# Mutating a nanobody against a coiled-coil protein from Nostocales

The surface this nanobody covered was helical and rich in charge. Aspartate, glutamate and lysine side chains lay beside a histidine and a few small hydrophobic patches. It belonged to a coiled coil domain-containing protein from Nostocales, of which the sequence here may be a single domain.

Target: MKTKEEYQAEMEEQISKLHTKIDELKVQASLAKADAKDKYHEQIEVLNDKYAVAREKLQELKASSGNAWQDIRAGLESAWDELQTSFKRASTHFK

Starting nanobody: QVQLVESGGGLVQAGGSLRLSCAASGFTEPPEIMAWYRQAPGKQRELVAAISKSGAAGYADFVKGRFTISRGNAKNTVYLQMNSLSVEDTAVYYCATLDVTRYGDYASYWGQGTQVTVSS

Backbone model:
């Protein structure tokens, strides 16, 4: 069974790695021709929003005490799943 | 007050190299994307290269591996190493910050530009 600190570190690493991949999409969007920019704008906004939610849940978990982090864990996992799903969907519109 | 200041431009012979620098100040947080644009006389301003805070970089097709964009440790400085320069690279080079969530033109802030002149 993972400790809070182990779980927190793993989630922070996974979220950080996906954030780097989102940055790669942002660079691709910067190079896009004008007719593709509207599509990229909407996809990037969704990713920024989902990332912000996942970060907020992670901060809530980090700030919790005792066993309270386990009550927060389900919400963080849900936010992470939504972010991953949104990233996969968004990436199909790039390249 | 946000300010972008370019430096490193000048006169160089074809085949030569230059390194441009851009220092950004007045930002509360490092800009997400910094970029180099260029504008030759009588032409539209065009994107040359862009780089994210994480170091992800991309280039316009005309660069063809000759230029490298990089970002300083504090993420408020961006560089453009330009190698194998030709007369077609003669332009004013601008540093910019980009917000890809903006409709229309992504560029948020611009520098004053630095002249690059390549002689044959």
């Amino acid at each position: 069974m993972k400790t809070k600190e182990e779980y927190q570190a793993e989630m922070e690493e996974q979220i950080s790695k996906l954030h780097t991949k989102i940055d790669e999409l942002k660079v691709q969007a910067s190079l896009a021709k004008a007719d593709a920019k509207d599509k990229y704008h909407e996809q990037i906004e969704v990713l920024n929003d989902k990332y912000a939610v996942a970060r907020e849940k992670l901060q809530e978990l980090k700030a919790s005490s005792g066993n309270a982090w386990q009550d927060i864990r389900a919400g963080l996992e849900s936010a992470w799943d939504e972010l991953q799903t949104s990233f996969k969907r968004a990436s199909t519109h790039f390249k | 007050q946000v300010q972008l200041v370019e430096s490193g431009g000048g006169l160089v012979q074809a085949g030569g190299s230059l390194r441009l620098s851009c220092a950004a100040s007045g930002f509360t947080e490092p800009p997400e994307i910094m970029a180099w644009y260029r504008q030759a006389p009588g032409k539209q301003r065009e994107l040359v290269a862009a780089i994210s805070k994480s170091g992800a970089a991309g280039y316009a097709d005309f660069v063809k591996g000759r230029f490298t964009i990089s970002r300083g440790n504090a993420k408020n400085t961006v560089y453009l190493q330009m190698n194998s320069l030709s007369v077609e690279d003669t332009a004013v080079y601008y540093c910019a910050t980009l917000d890809v969530t903006r409709y229309g033109d992504y560029a948020s802030y611009w520098g004053q530009g630095t002249q690059v002149t390549v002689s044959s």

All structures and binding outcomes here were predicted by a model, and none was measured. Numbering is sequential along each chain, with no antibody scheme applied.

At the start, the nanobody's CDR1 loop met target K26, CDR2 covered target D23 and E24, and CDR3 reached across to target K37, H41, I44 and E45. Framework L47 rested on target L31. A script chose the mutations, and each trial was compared with the parent, the best design up to that point.

## Trial 1: I to Y at position 51, S to Q at position 54

The predicted effect of these CDR2 mutations was negative, and both were dropped. In the parent, I51 grazed target V27 and S54 hydrogen-bonded to target D23. The variant could not be placed confidently. Larger side chains may have crowded the loop, but neither mutation was tested alone.

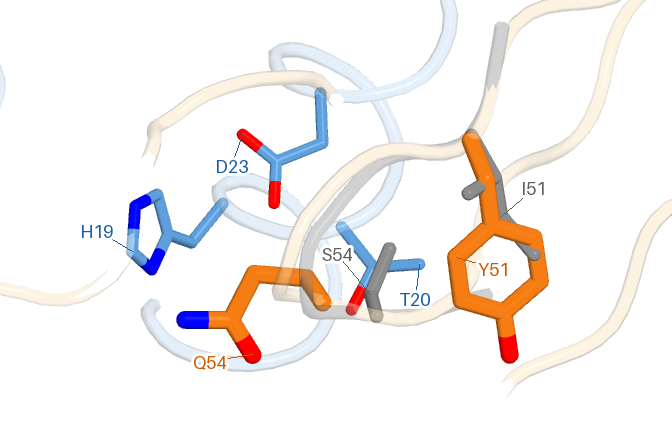
I to Y at position 51 and S to Q at position 54, with old side chains gray, new ones orange, and target H19, T20 and D23 blue. These views use one predicted model apiece and draw its polar contacts as dashes; a bond that most other predictions lack is treated as absent in the text.

## Trial 2: S to T at position 54

Threonine had an essentially neutral predicted effect, so the parent stayed. Like serine, it carries a hydroxyl, and it preserved the hydrogen bond to target D23.

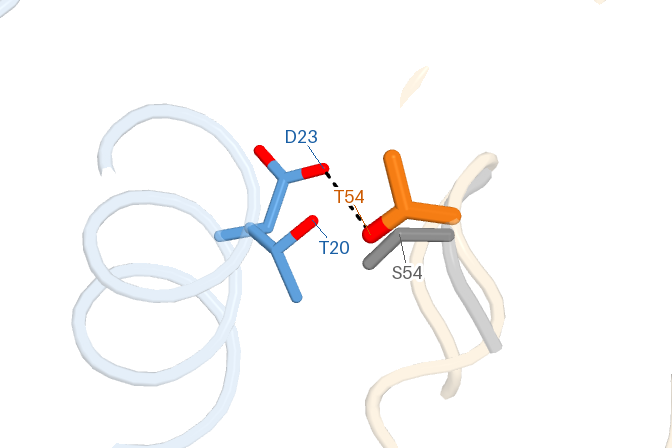
S to T at position 54, beside target T20 and D23.

## Trial 3: L to G at position 98, R to E at position 102

This CDR3 pair had a negative predicted effect and was discarded. L98 had only brushed target S30, as R102 had target H41, so those contacts hardly explain why the variant lacked a reliable pose. Glycine might have loosened the loop, or glutamate might have been repelled by nearby acidic residues.

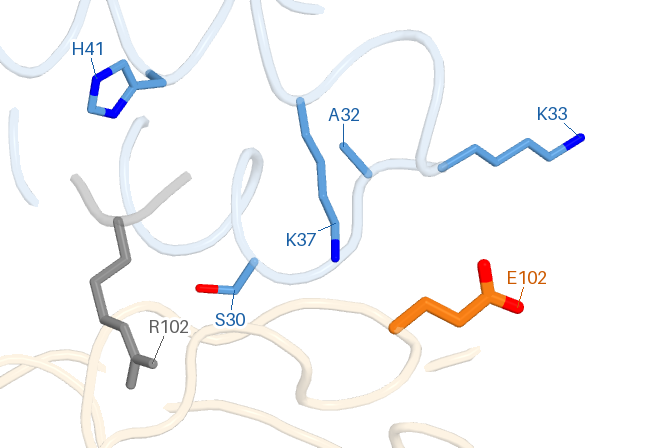
R to E at position 102, overlaid on the parent's pose near target S30, K37 and H41.

## Trial 4: E to L at position 32, A to L at position 57, G to Q at position 104

Together these gave a negative predicted effect, leaving the parent in place. E32 had formed a salt bridge with target K26, while A57 and G104 just reached target V27 and K37, respectively. No dependable pose emerged. Leucine cannot pair with a lysine's charge, which is one plausible cause among three changes.

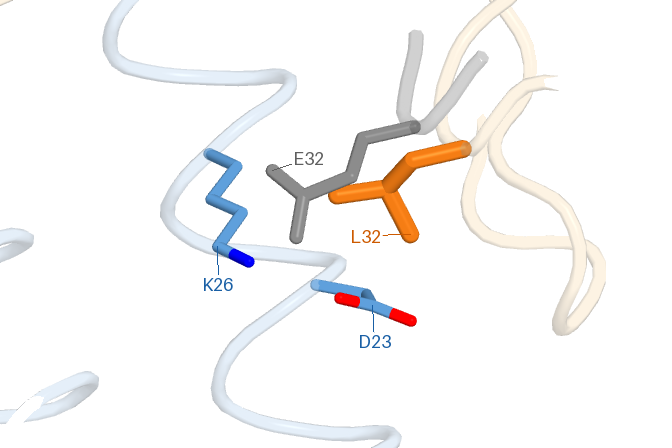
E to L at position 32, with target D23 and K26.

## Trial 5: S to N at position 52, Y to S at position 103, Y to D at position 106

The predicted effect was negative, and none of the three was kept. S52 had sat against target D23, Y103 had hydrogen-bonded to target H41, and Y106 had lain along target S30 and K37. With three contact points altered and the new placement uncertain, the cause remained open.

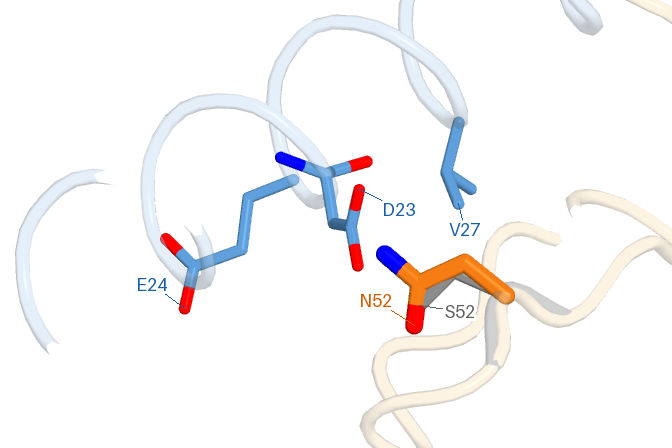
S to N at position 52, overlaid on the parent's pose near target D23, E24 and V27.

## Trial 6: S to A at position 52

Alanine's predicted effect was positive, and this variant became the parent. A52 still pressed against target D23, and the nanobody's S54 now nestled against that aspartate too. Removing the hydroxyl may have let CDR2 settle closer to the helix.

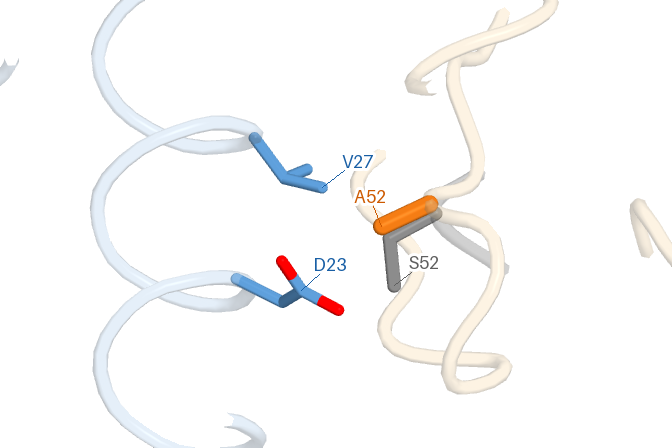
S to A at position 52, with target D23 and V27.

## Trial 7: A to N at position 52, T to I at position 101

A strongly negative predicted effect ruled this pair out. A52 had fitted against target D23, while T101 had touched target E45 and made a backbone hydrogen bond to target H41. The variant found no convincing pose. Asparagine may have been too large, or isoleucine too greasy for its polar surroundings.

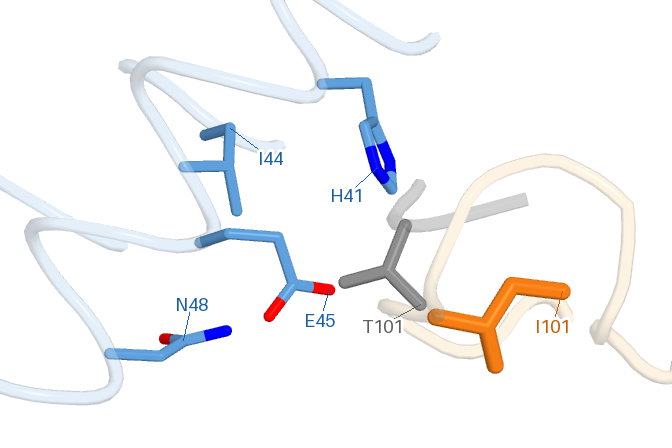
T to I at position 101, overlaid on the parent's pose near target H41, I44, E45 and N48.

## Trial 8: I to H at position 33

On its own, this CDR1 mutation had a large negative predicted effect, so isoleucine stayed. I33 had leaned on target K26, and with histidine the model could not settle on a complex. Lysine has a long hydrocarbon stem, which probably suited an aliphatic neighbor better than a polar ring.

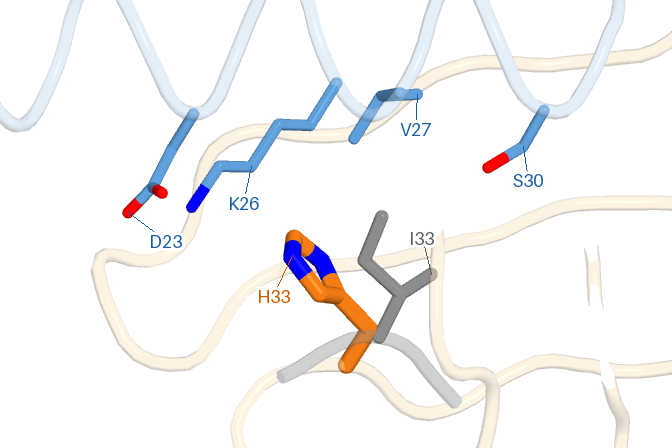
I to H at position 33, among target D23, K26, V27 and S30.

## Trial 9: Y to N at position 106

The predicted effect came out negative, and the parent kept its tyrosine. Y106 had covered target A29, S30 and K37 and hydrogen-bonded to that lysine's backbone. The variant's pose was uncertain, but a short, neutral asparagine probably offered little to replace those contacts.

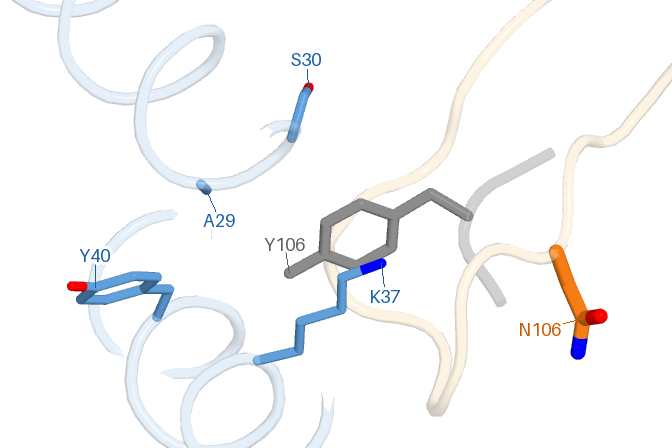
Y to N at position 106, overlaid on the parent's pose near target A29, S30, K37 and Y40.

## Trial 10: S to D at position 54, Y to I at position 103, Y to Q at position 106

This trio was set aside after a negative predicted effect. The parent's S54, Y103 and Y106 had hydrogen-bonded to target D23, H41 and K37, respectively. The variant adopted a different pose, with I103 against target Q28 and no consistent contact for D54 or Q106. Repulsion between the new aspartate and target D23 may have contributed.

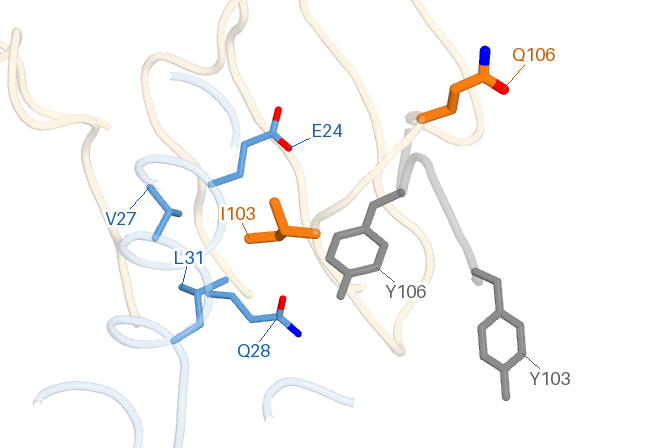
Y to I at position 103 and Y to Q at position 106, with the parent overlaid on the new pose near target E24, V27, Q28 and L31.

## Trial 11: Y to R at position 103

Arginine was roughly neutral in predicted effect and was not adopted. Y103 had both rested on and hydrogen-bonded to target H41, whereas R103 merely skimmed target D38. The tyrosine's contacts therefore seemed dispensable.

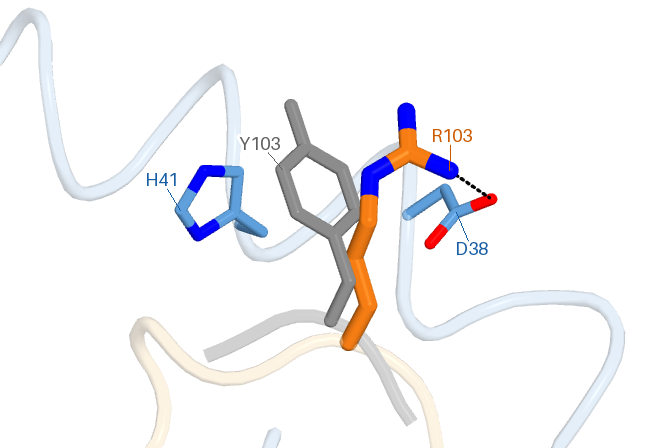
Y to R at position 103, with target D38 and H41.

## Trial 12: A to R at position 52, S to P at position 54

Here the predicted effect was sharply negative, and the parent stood. Both original residues had fitted against target D23, with S54 supplying hydrogen bonds. The variant had no trustworthy placement. Arginine could in principle pair with aspartate but may have lacked room, and proline has neither a hydroxyl nor a backbone NH to donate.

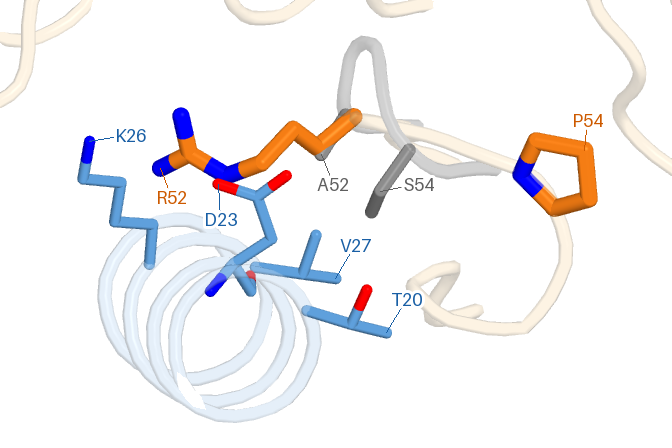
A to R at position 52 and S to P at position 54, overlaid on the parent's pose near target T20, D23, K26 and V27.

## Trial 13: I to Y at position 33, I to W at position 51, S to L at position 54

These mutations were rejected, their predicted effect being strongly negative. I33 had contacted target K26, I51 had lightly touched target V27, and S54 had hydrogen-bonded to target D23. No clear pose remained. Added aromatic bulk and the missing hydroxyl were both plausible causes.

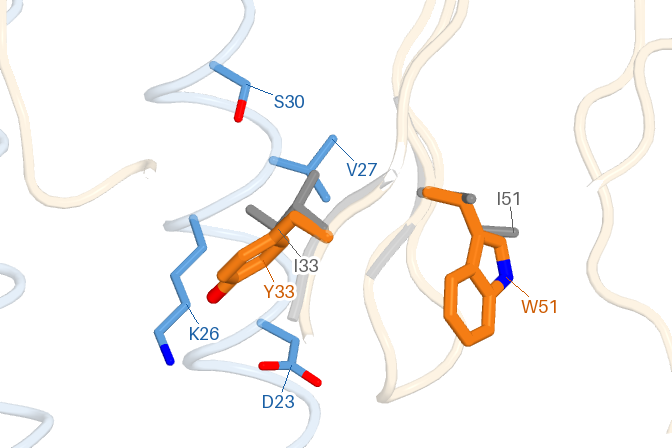
I to Y at position 33 and I to W at position 51, overlaid on the parent's pose near target D23, K26, V27 and S30.

## Trial 14: A to P at position 56, V to I at position 100

A positive predicted effect made this pair part of the parent. P56 kept alanine's contacts with target D23 and E24 and added target T20. I100 lay against target K26 and I44 as valine had, while the nanobody's S54 lost its packing against target D23. Proline may have stiffened CDR2, or isoleucine may have filled its space better.

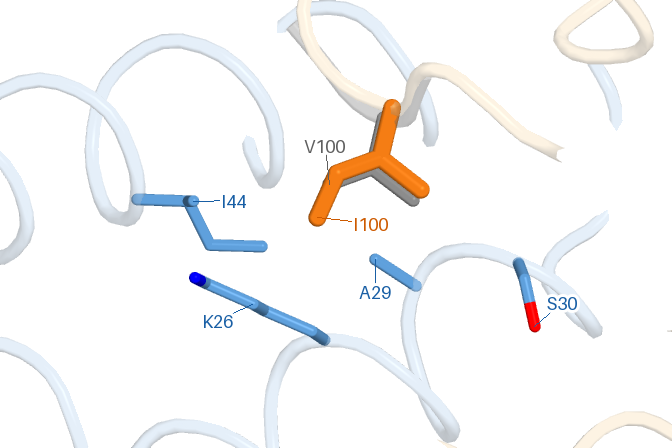
V to I at position 100, among target K26, A29, S30 and I44.

## Trial 15: A to S at position 52, P to A at position 56

Restoring these starting residues had a negative predicted effect, so A52 and P56 remained. S52 still touched target D23, but A56 fell short of target T20. The nanobody's E32 gained packing against target K26, apparently without compensating. Since this variant retained I100, that mutation alone could not account for the progress so far.

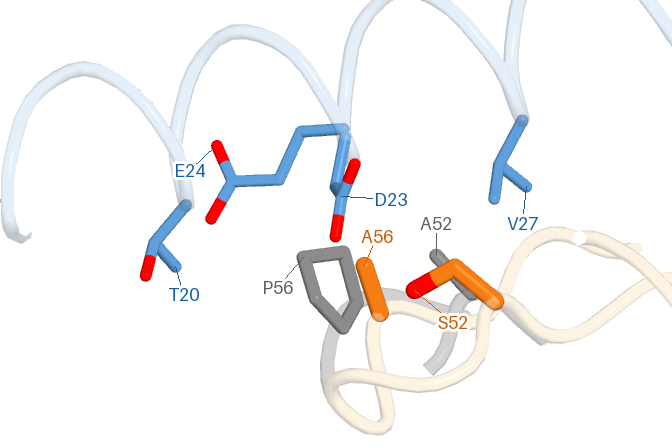
A to S at position 52 and P to A at position 56, with target T20, D23, E24 and V27.

## Trial 16: S to T at position 54, A to T at position 57, Y to D at position 106

The combined predicted effect was positive, and all three were carried forward. T54 kept serine's hydrogen bond to target D23, added one through the backbone, and fitted against target H19, T20 and D23. T57, like alanine, only grazed target V27. D106 traded tyrosine's packing against target S30 and K37 for a salt bridge with that lysine. Meanwhile, target H41 lost its contacts with the nanobody's Y103 and gained I100 as a neighbor.

The snugger CDR2 and the new charge pair may both have helped, but neither was isolated. On an earlier parent, T54 alone had been neutral, and D106 had belonged to a negative combination.

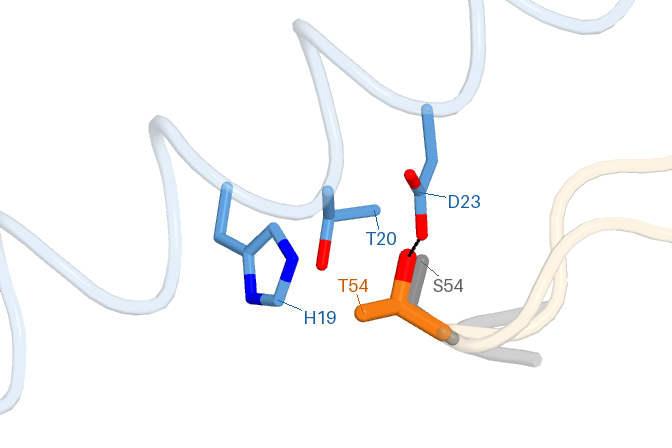
S to T at position 54, against target H19, T20 and D23.

## The resulting nanobody

The best design came from trial 16. Its predicted binding was far better than the starting nanobody's, although the modelled interface was only moderately confident. Its new residues were A52, T54, P56, T57, I100 and D106.

Final nanobody: QVQLVESGGGLVQAGGSLRLSCAASGFTEPPEIMAWYRQAPGKQRELVAAIAKTGPTGYADFVKGRFTISRGNAKNTVYLQMNSLSVEDTAVYYCATLDITRYGDDASYWGQGTQVTVSS

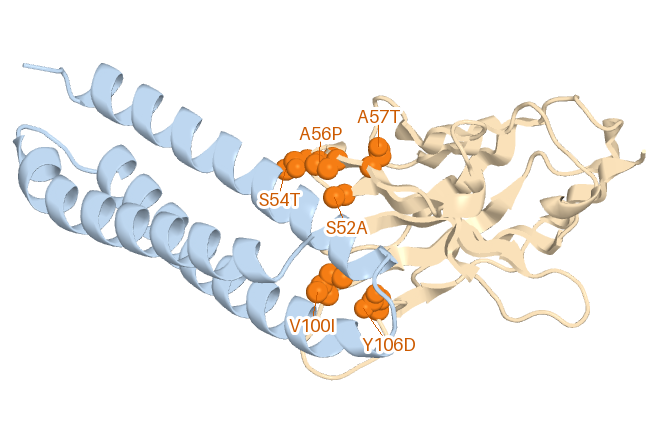
The whole final complex, with the target pale blue, the nanobody pale orange, and side chains that differ from the start as orange spheres.

## What this target wants from a binder

Around target D23, the predictions favored a compact CDR2: alanine at position 52, a small hydroxyl side chain at 54, and proline at 56 reaching target T20. At target K26, they favored a binder that met both charge and stem, with glutamate at 32 and aliphatic residues at 33 and 100.

Farther along the site, the final model paired binder D106 with target K37 and binder R102 with target E45, while binder T101 made a backbone hydrogen bond to target H41. Position 106 accommodated a broad tyrosine or, alongside other mutations, a charged aspartate. The tyrosine at 103 appeared replaceable.

The clearest things to avoid in the binder were histidine at 33 and asparagine at 106, each predicted to be unfavorable alone. The predictions also leaned against larger residues at 51 and 52, losing the hydroxyl at 54, and removing the charge at 32, although that evidence came only from combined mutations.